Editing an antibody Fv against an XRE family regulator

The target is a DNA-binding transcriptional regulator of the XRE family from Bacillota, possibly just one domain of it. The modelled site spans helices and adjoining loops, mixing charged and nonpolar side chains.

Target sequence: MEERPNNLLEARKSAGLSRNKAAEDLKVDPKTLYRYENGTQCPNVYVAIRLSEYYHRTVKELFPPRSGI

Starting Fv: VH: QVQLVQSGAEVKKPGASVKVSCKAFGYTFTSSRIHWVRQAPGQGLEWVGWILPSMGITRYAQKFQGRVTMTRDTSISTAYMELSRLRSDDTAVYYCARLVYLDGTSILDYWGQGTMVTVSS VL: DIQMTQSPSSVSASVGDRVTIACQASQSIGTLLNWYQQRPGKAPQLLIYKASILQSGVPSRFSGSGSGTDFTLTINSLQPEDFATYYCQQTLYQRFTFGGGTKLEIK

The predicted pose of the binder on its target:
């Protein structure tokens, strides 16, 4: 499957932010942010809201519904 | 109805500091960035920076780095901008404005009334 | 930072005229450009976002166009309330910049 698991990586790149800078701002470990971006760890709803505020995107835009559900 | 109400005009001497407040009404204060933009008399708009109230994260224009501090008090829905080591070319109207997401981009949709800061001897 | 250059810096026109204001970005910003109107003594107000989309309540005599680095704001059939200063603003990344402004004066 080559589908992206979410739009977090794209949102960060669109903001012109390195992973380290975004992790520092969000107060998460850069490895945790990496796992969110690649889908190997799912943030809870409160972290998803912080990501939404930080990247200036809706939660639905960052985590779109999966096809076929 | 969304409204941003700023503190009153200030007259300061060179070398002093000024702290301008911006109280938010009619929306969830912590959900949107507050931008600060200034305008010297007869001049254009100049972006100073922003604060994200929920996290306290700030970004400043490089010109102001080291002299500006943006803070907030979420309990009273108020953002602050403090500018130190004032000089005469800091004389300007200082606006706060709310950033919102609209149709894939960011806009400054509501602006405060502005706070005139005059720096003179 | 991305520099925004507006031209002209001022323009004199009469009620009923058509006016075009230009804005140029120092690098491509796609369509991530807003236009603001500022009347004397007032805070700026959003007019157009994403280069061409009118904000709610803005009269259809206003239009915007462009992408990449070159953008225009056009006002057809000027009205007395349109005499103001107009600013473009780029929204690429988390750092904003404004153009220098174009003052529209009554002839």
């Amino acid at each position: 499957m080559e589908e992206r698991p979410n739009n977090l990586l794209e949102a960060r790149k669109s903001a012109g932010l390195s992973r380290n800078k975004a992790a520092e701002d969000l107060k998460v470990d850069p490895k945790t942010l990496y796992r969110y971006e690649n889908g190997t760890q799912c943030p809870n709803v409160y972290v998803a809201i912080r990501l939404s505020e930080y990247y200036h995107r809706t939660v639905k835009e960052l985590f779109p519904p999966r096809s076929g559900i | 109805q969304v409204q941003l109400v700023q503190s009153g005009a200030e007259v300061k001497k060179p070398g002093a500091s000024v702290k301008v407040s911006c109280k938010a009404f009619g929306y969830t204060f912590t959900s949107s960035r507050i931008h600060w933009v200034r305008q010297a008399p007869g001049q254009g708009l100049e972006w100073v920076g922003w604060i994200l109230p929920s996290m306290g994260i700030t970004r400043y224009a490089q010109k102001f780095q080291g002299r500006v501090t943006m803070t907030r008090d979420t309990s009273i829905s108020t953002a602050y901008m403090e500018l130190s080591r004032l000089r005469s070319d800091d004389t300007a109207v200082y606006y706060c404005a709310r950033l919102v997401y609209l149709d894939g981009t960011s806009i400054l949709d509501y602006w405060g009334q502005g706070t005139m800061v005059t720096v003179s001897s | 930072d991305i520099q925004m250059t507006q031209s002209p810096s001022s323009v004199s026109a009469s009620v009923g005229d058509r006016v075009t204001i230009a804005c140029q970005a120092s690098q491509s910003i796609g369509t991530l450009l807003n236009w603001y109107q500022q009347r004397p003594g007032k805070a700026p107000q959003l007019l157009i976002y994403k280069a061409s989309i009118l904000q709610s309540g803005v009269p259809s005599r206003f239009s915007g166009s462009g992408s990449g680095t070159d953008f225009t704001l056009t006002i057809n059939s000027l009205q007395p309330e349109d005499f103001a200063t107009y600013y473009c603003q780029q929204t690429l990344y988390q750092r904003f910049t404004f153009g220098g402004g174009t003052k529209l004066e009554i002839k």

Numbering runs sequentially along each chain, with no antibody scheme. Every structure and change in binding here comes from prediction, and none was measured.

At the start, heavy-chain Y101 hydrogen bonds to target H56 and E61, heavy-chain R33 to the backbone of target Y54, and heavy-chain S54 to target E53. Light-chain Y93 and Q94 sit around target A15. This Fv is the first baseline, meaning the best design so far, on which each new one is built.

The first design is heavy-chain Y101Q + light-chain Y93H, and it comes out behind in the prediction. The CDR-H3 tyrosine lies against target H56, R57 and E61, and the CDR-L3 tyrosine against target S14, A15 and G16. Losing that packing may be the cost, but the variant cannot be placed reliably, so its contacts are unknown.

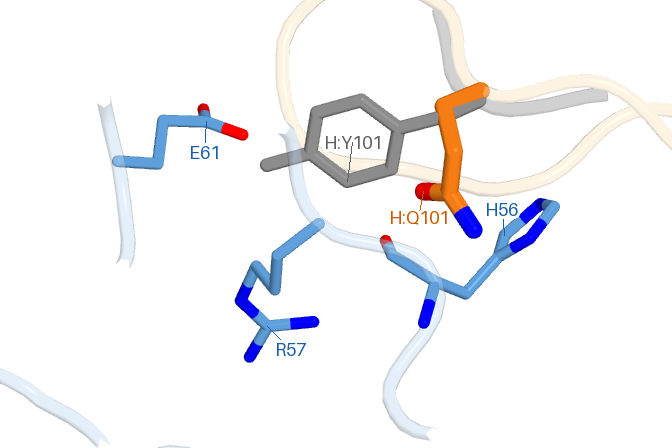
Heavy-chain Y101Q overlaid on the earlier pose, with the old side chain gray, the new one orange, and target H56, R57 and E61 blue. Each close-up shows one of several predicted models, with close polar atoms joined by dashes; the text counts only contacts that most of the models share.

Heavy-chain R59M + L99N is predicted to be neutral, so the baseline stays. In CDR-H2, the arginine only grazes target L17, D25 and Y54, and methionine finds no lasting contact. In CDR-H3, asparagine gives up most of leucine's packing against target H56. Heavy-chain R33 now rests on that histidine, which may compensate.

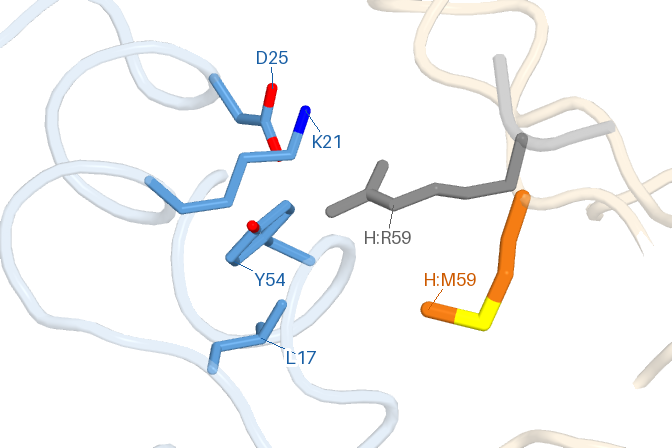
Heavy-chain R59M beside target L17, K21, D25 and Y54.

With heavy-chain Y101R + light-chain Q94F, predicted affinity is higher. The arginine stays against target H56, hydrogen bonds to its backbone, and replaces tyrosine's hydrogen bond to target E61 with a salt bridge, despite the nearby positive charge of target R57. In CDR-L3, phenylalanine keeps glutamine's contact with target A15 and also reaches target H56. Charge pairing and added nonpolar contact could both contribute, and both edits enter the baseline.

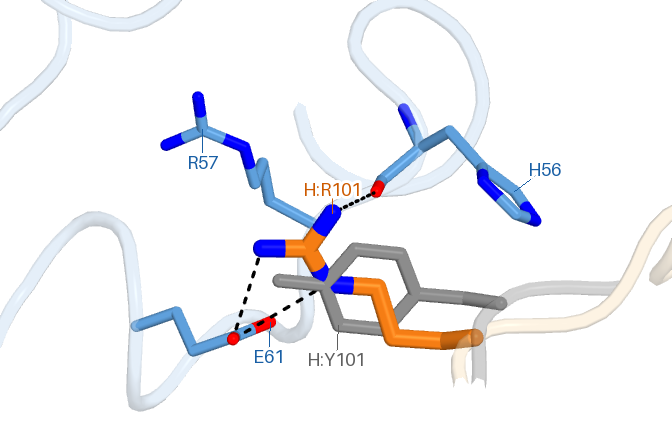
Heavy-chain Y101R with target H56, R57 and E61.

Light-chain Q55H leaves predicted affinity about the same and is not kept. Neither side chain at this CDR-L2 position steadily touches the target. Elsewhere, heavy-chain R59 loses both the salt bridge to target D25 that it has in this baseline and its proximity to positively charged target K21, changes that may cancel.

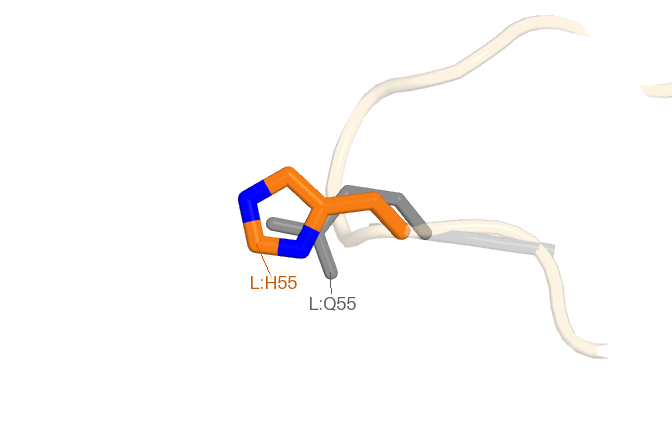
Light-chain Q55H, with no target residue near enough to draw.

Next, heavy-chain I57L comes out level in the prediction. Isoleucine and leucine both lie against target D25 and Y54 from CDR-H2, as suits a swap between similarly sized nonpolar residues. Light-chain F94 trades contact with target H56 for target Y54. The baseline keeps its isoleucine.

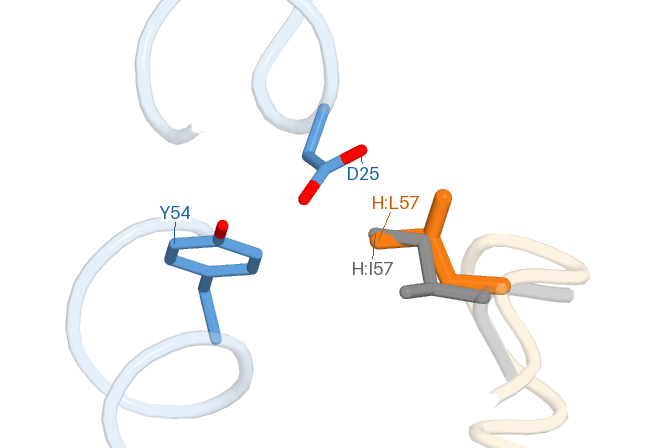
Heavy-chain I57L next to target D25 and Y54.

The design with heavy-chain S106H + light-chain Y93H is predicted to bind more weakly and is dropped. The CDR-H3 serine hydrogen bonds to target H56. Its replacement packs there and bonds to the backbone, while heavy-chain R101 loses its own bond to that backbone. Light-chain H93 only brushes target K13 and S14, where tyrosine covers target S14 through G16. New contacts elsewhere, including a backbone hydrogen bond from light-chain L92 to target S14, apparently do not make up the difference.

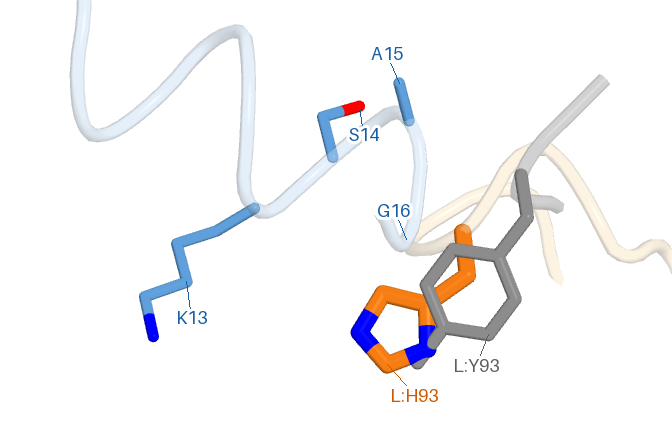
Light-chain Y93H near target K13, S14, A15 and G16.

Heavy-chain R33M + R59W comes out far behind in the prediction. Methionine cannot replace the hydrogen bond from the CDR-H1 arginine to the backbone of target Y54, and tryptophan cannot form the salt bridge to target D25. Either loss could matter, as could tryptophan's bulk, but there is no dependable model of the complex to inspect.

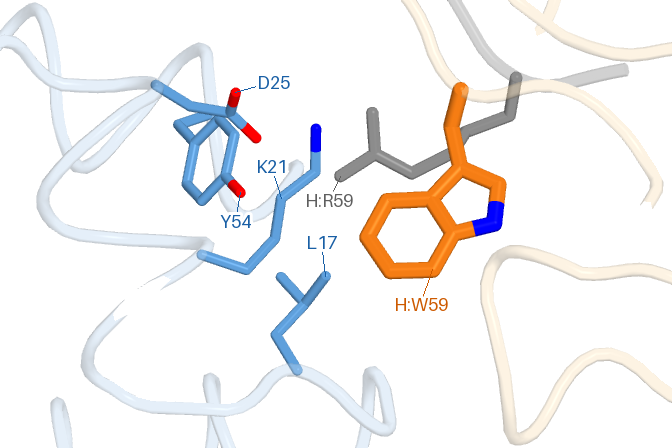
Heavy-chain R59W with target L17, K21, D25 and Y54.

Heavy-chain R33Y + L52D is predicted to be strongly deleterious, and its binding geometry is uncertain. It removes the same arginine and puts a negative charge where the CDR-H2 leucine skims target E53 and Y54, possibly repelling the glutamate. Two large setbacks now suggest that heavy-chain R33 matters, though neither isolates it.

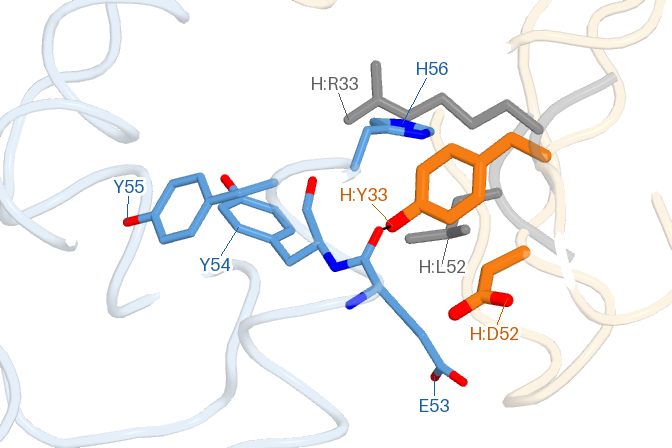
Heavy-chain R33Y + L52D beside target E53, Y54, Y55 and H56.

For heavy-chain L99P + R101K, predicted affinity is lower. Lysine reproduces arginine's contacts, including the salt bridge to target E61. Proline loses leucine's contact with target H56, and the hydrogen bond from heavy-chain S106 to that histidine disappears too. This hints at proline disturbing CDR-H3, without clearing lysine.

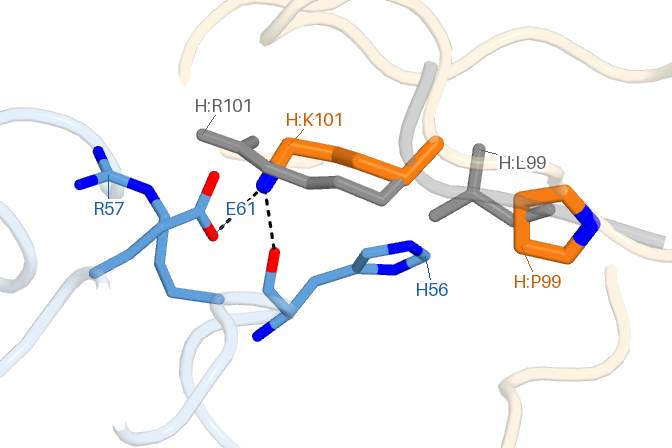
Heavy-chain L99P + R101K with target H56, R57 and E61.

Heavy-chain R59K + R101F is predicted to bind much more weakly, leaving the baseline unchanged. No trustworthy pose emerges. Lysine retains the charge that pairs with target D25, whereas phenylalanine can offer target E61 neither arginine's salt bridge nor tyrosine's hydrogen bond. That makes phenylalanine the likelier cause, though the edits are not separated.

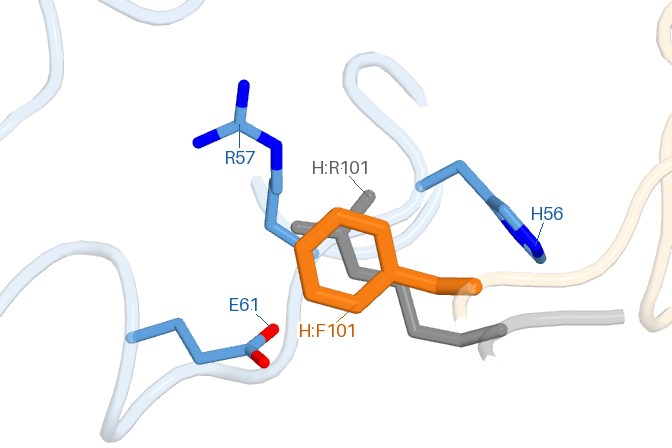
Heavy-chain R101F near target H56, R57 and E61.

Heavy-chain R59F + light-chain L32A comes out ahead in the prediction, and both edits are carried forward. Phenylalanine gives up the salt bridge to target D25, but removes a like charge near target K21 and packs against target L17 and K21. The CDR-L1 position has no steady contact before or after. Light-chain F94 shifts from target H56 onto target L17 and Y54, while heavy-chain M55 loses contact with that tyrosine. Plausibly, the two phenylalanines together bury a nonpolar patch around target L17.

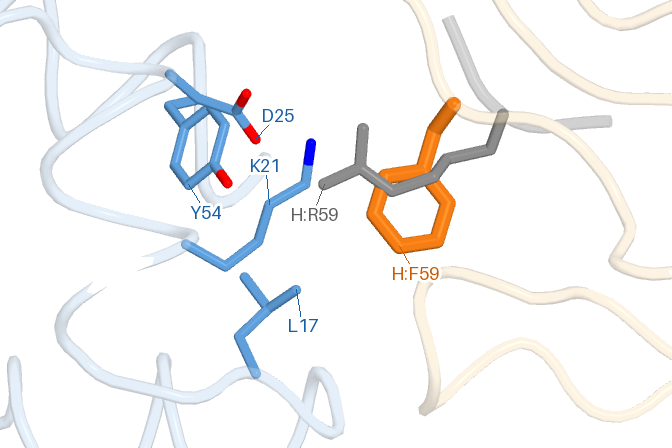
Heavy-chain R59F alongside target L17, K21, D25 and Y54.

Light-chain F94Q restores the starting residue, and predicted affinity is far lower. The baseline's ring touches target A15, L17, Y54 and Y55, while the glutamine version has no well-defined placement. This single edit shows that the phenylalanine matters here, probably because a polar amide is a poor match for that patch.

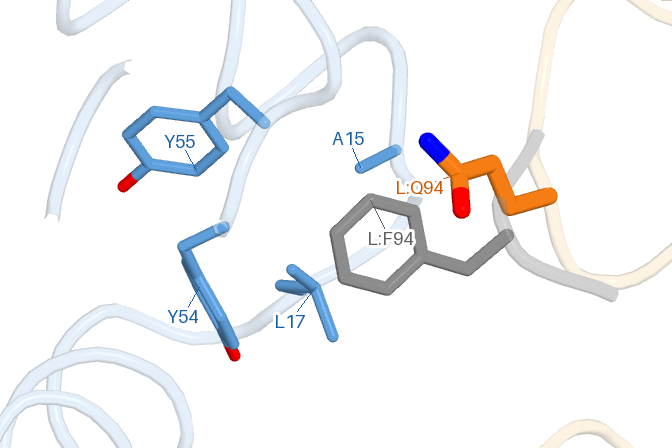
Light-chain F94Q with target A15, L17, Y54 and Y55.

The prediction puts heavy-chain L52Y + S54V far behind. Both CDR-H2 positions meet target E53 in the baseline, leucine by packing and serine by a hydrogen bond. Valine has no hydroxyl to donate that bond, and tyrosine may crowd the site, but the modelled complex is too uncertain to confirm either idea.

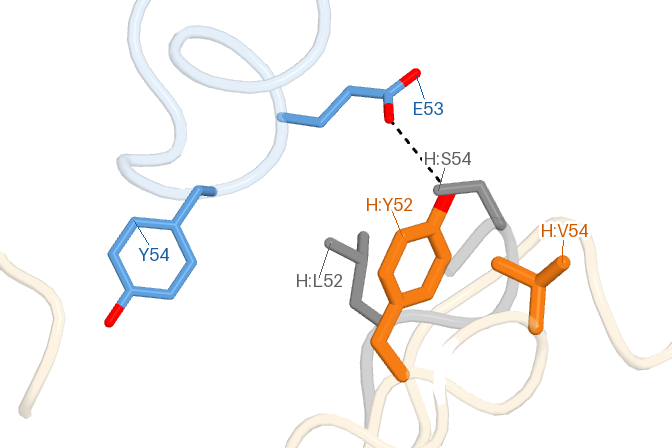
Heavy-chain L52Y + S54V next to target E53 and Y54.

With heavy-chain S54G + R101N, the Fv is predicted to bind far more weakly. Glycine loses the hydrogen bond to target E53. The short, neutral asparagine only skims target H56, T58 and E61, without arginine's salt bridge or backbone bond, and light-chain Y93 comes off target G16. Losing two polar anchors at once probably explains the drop, and the baseline stands.

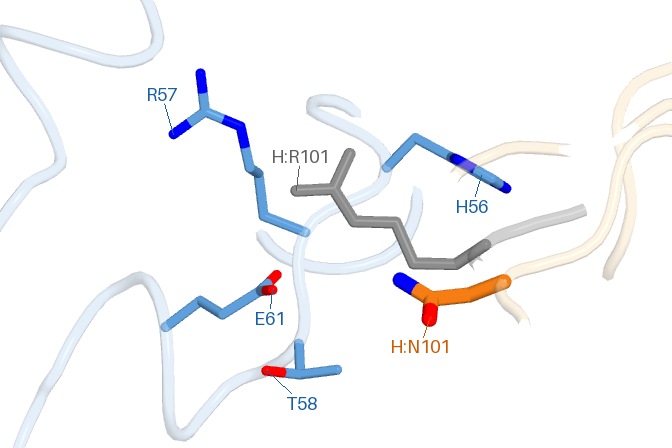
Heavy-chain R101N beside target H56, R57, T58 and E61.

Light-chain Y93G is predicted to be beneficial and joins the baseline. By now the tyrosine packs only against target G16. Glycine just grazes target S14 and A15, and heavy-chain F59 loses contact with target K21, so the contacts do not explain the gain. Glycine's flexibility may help CDR-L3 seat the neighboring phenylalanine, but that is conjecture.

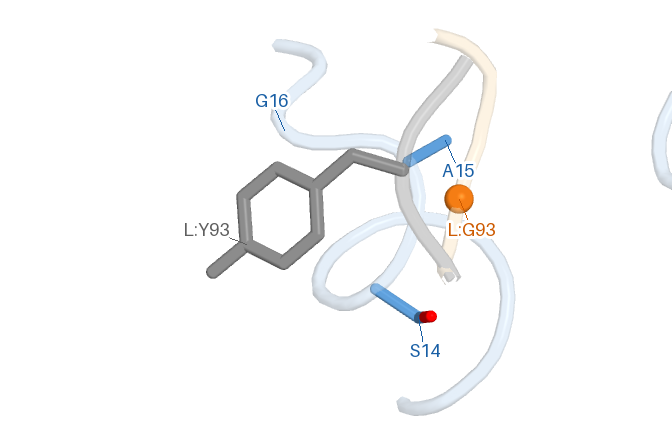
Light-chain Y93G near target S14, A15 and G16.

Heavy-chain S106D is predicted to be neutral, so serine stays. Aspartate keeps the hydrogen bond to target H56 and adds packing against it, while heavy-chain R101 loses its bond to that residue's backbone. The gain and loss may balance.

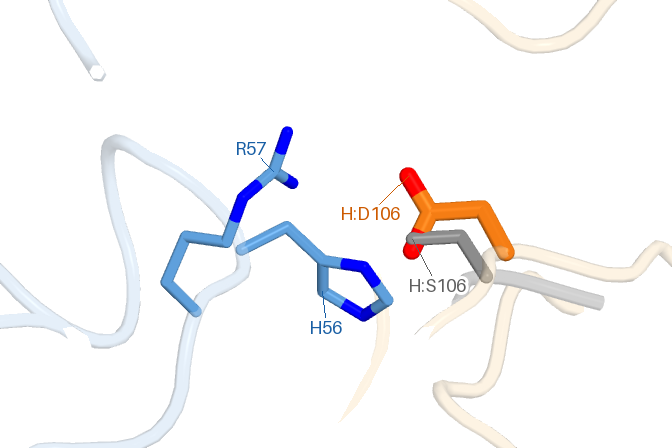
Heavy-chain S106D with target H56 and R57.

Heavy-chain S106D + light-chain F94L gives much lower predicted affinity. Aspartate again bonds to and packs against target H56. Leucine reaches target A15 and L17 but misses target Y54 and Y55, and a new hydrogen bond from heavy-chain R33 to the backbone of target E53 does not rescue it. Since the aspartate alone is neutral, the leucine is the likely cause, suggesting that this position needs the ring's reach as well as hydrophobicity.

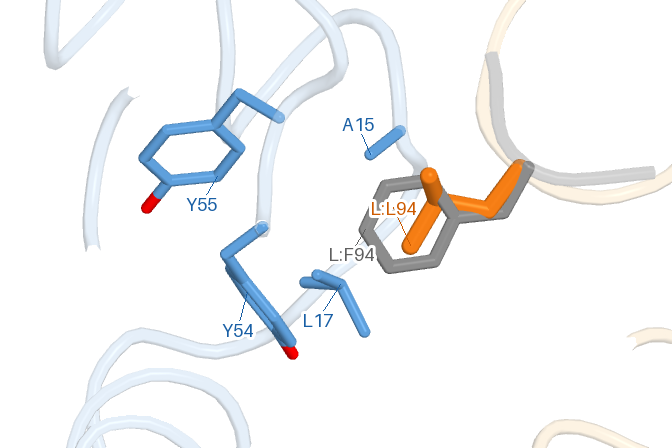
Light-chain F94L beside target A15, L17, Y54 and Y55.

The best design overall carries heavy-chain R59F + Y101R and light-chain L32A + Y93G + Q94F. It comes out far ahead of the start in the prediction, with moderate confidence in the modelled interface.

Final Fv: VH: QVQLVQSGAEVKKPGASVKVSCKAFGYTFTSSRIHWVRQAPGQGLEWVGWILPSMGITFYAQKFQGRVTMTRDTSISTAYMELSRLRSDDTAVYYCARLVRLDGTSILDYWGQGTMVTVSS VL: DIQMTQSPSSVSASVGDRVTIACQASQSIGTALNWYQQRPGKAPQLLIYKASILQSGVPSRFSGSGSGTDFTLTINSLQPEDFATYYCQQTLGFRFTFGGGTKLEIK

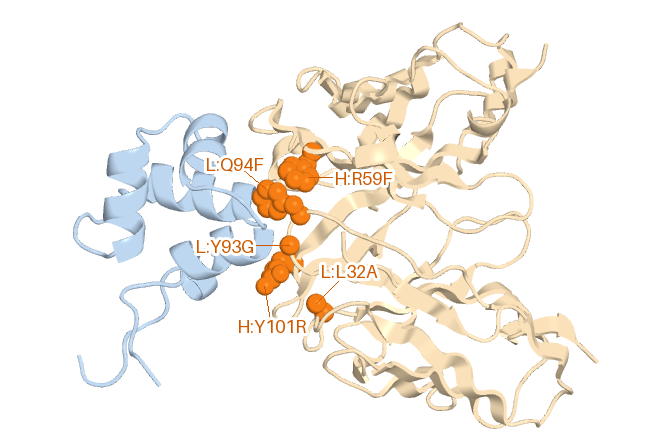
The whole final complex, with the target pale blue, the binder pale orange, and side chains that differ from the start as orange spheres.

For this target, the predictions most clearly favor an aromatic ring at light-chain 94, covering target A15, L17, Y54 and Y55. They also favor glycine over tyrosine next door at light-chain 93. At heavy-chain 101 they lean toward a long hydrogen-bond donor that reaches target E61, with arginine in the best design, and at heavy-chain 59 toward phenylalanine near target L17. Both heavy-chain preferences rest on paired edits, and the contribution of light-chain A32 is unknown.

Around these, the predictions favor keeping heavy-chain R33 on the backbone of target Y54, heavy-chain L52 and S54 on target E53, and heavy-chain L99 and S106 on target H56. Nonpolar heavy-chain M55 and I57 add packing against target R50, D25 and Y54. There is some latitude, since leucine at heavy-chain 57 and aspartate at heavy-chain 106 are tolerated.

The clearest thing to avoid is a polar or smaller side chain at light-chain 94. With the caution that these edits came in pairs, the predictions also disfavor histidine at light-chain 93, proline at heavy-chain 99, glutamine, asparagine or phenylalanine at heavy-chain 101, and losing the hydrogen bonds of heavy-chain R33 or S54.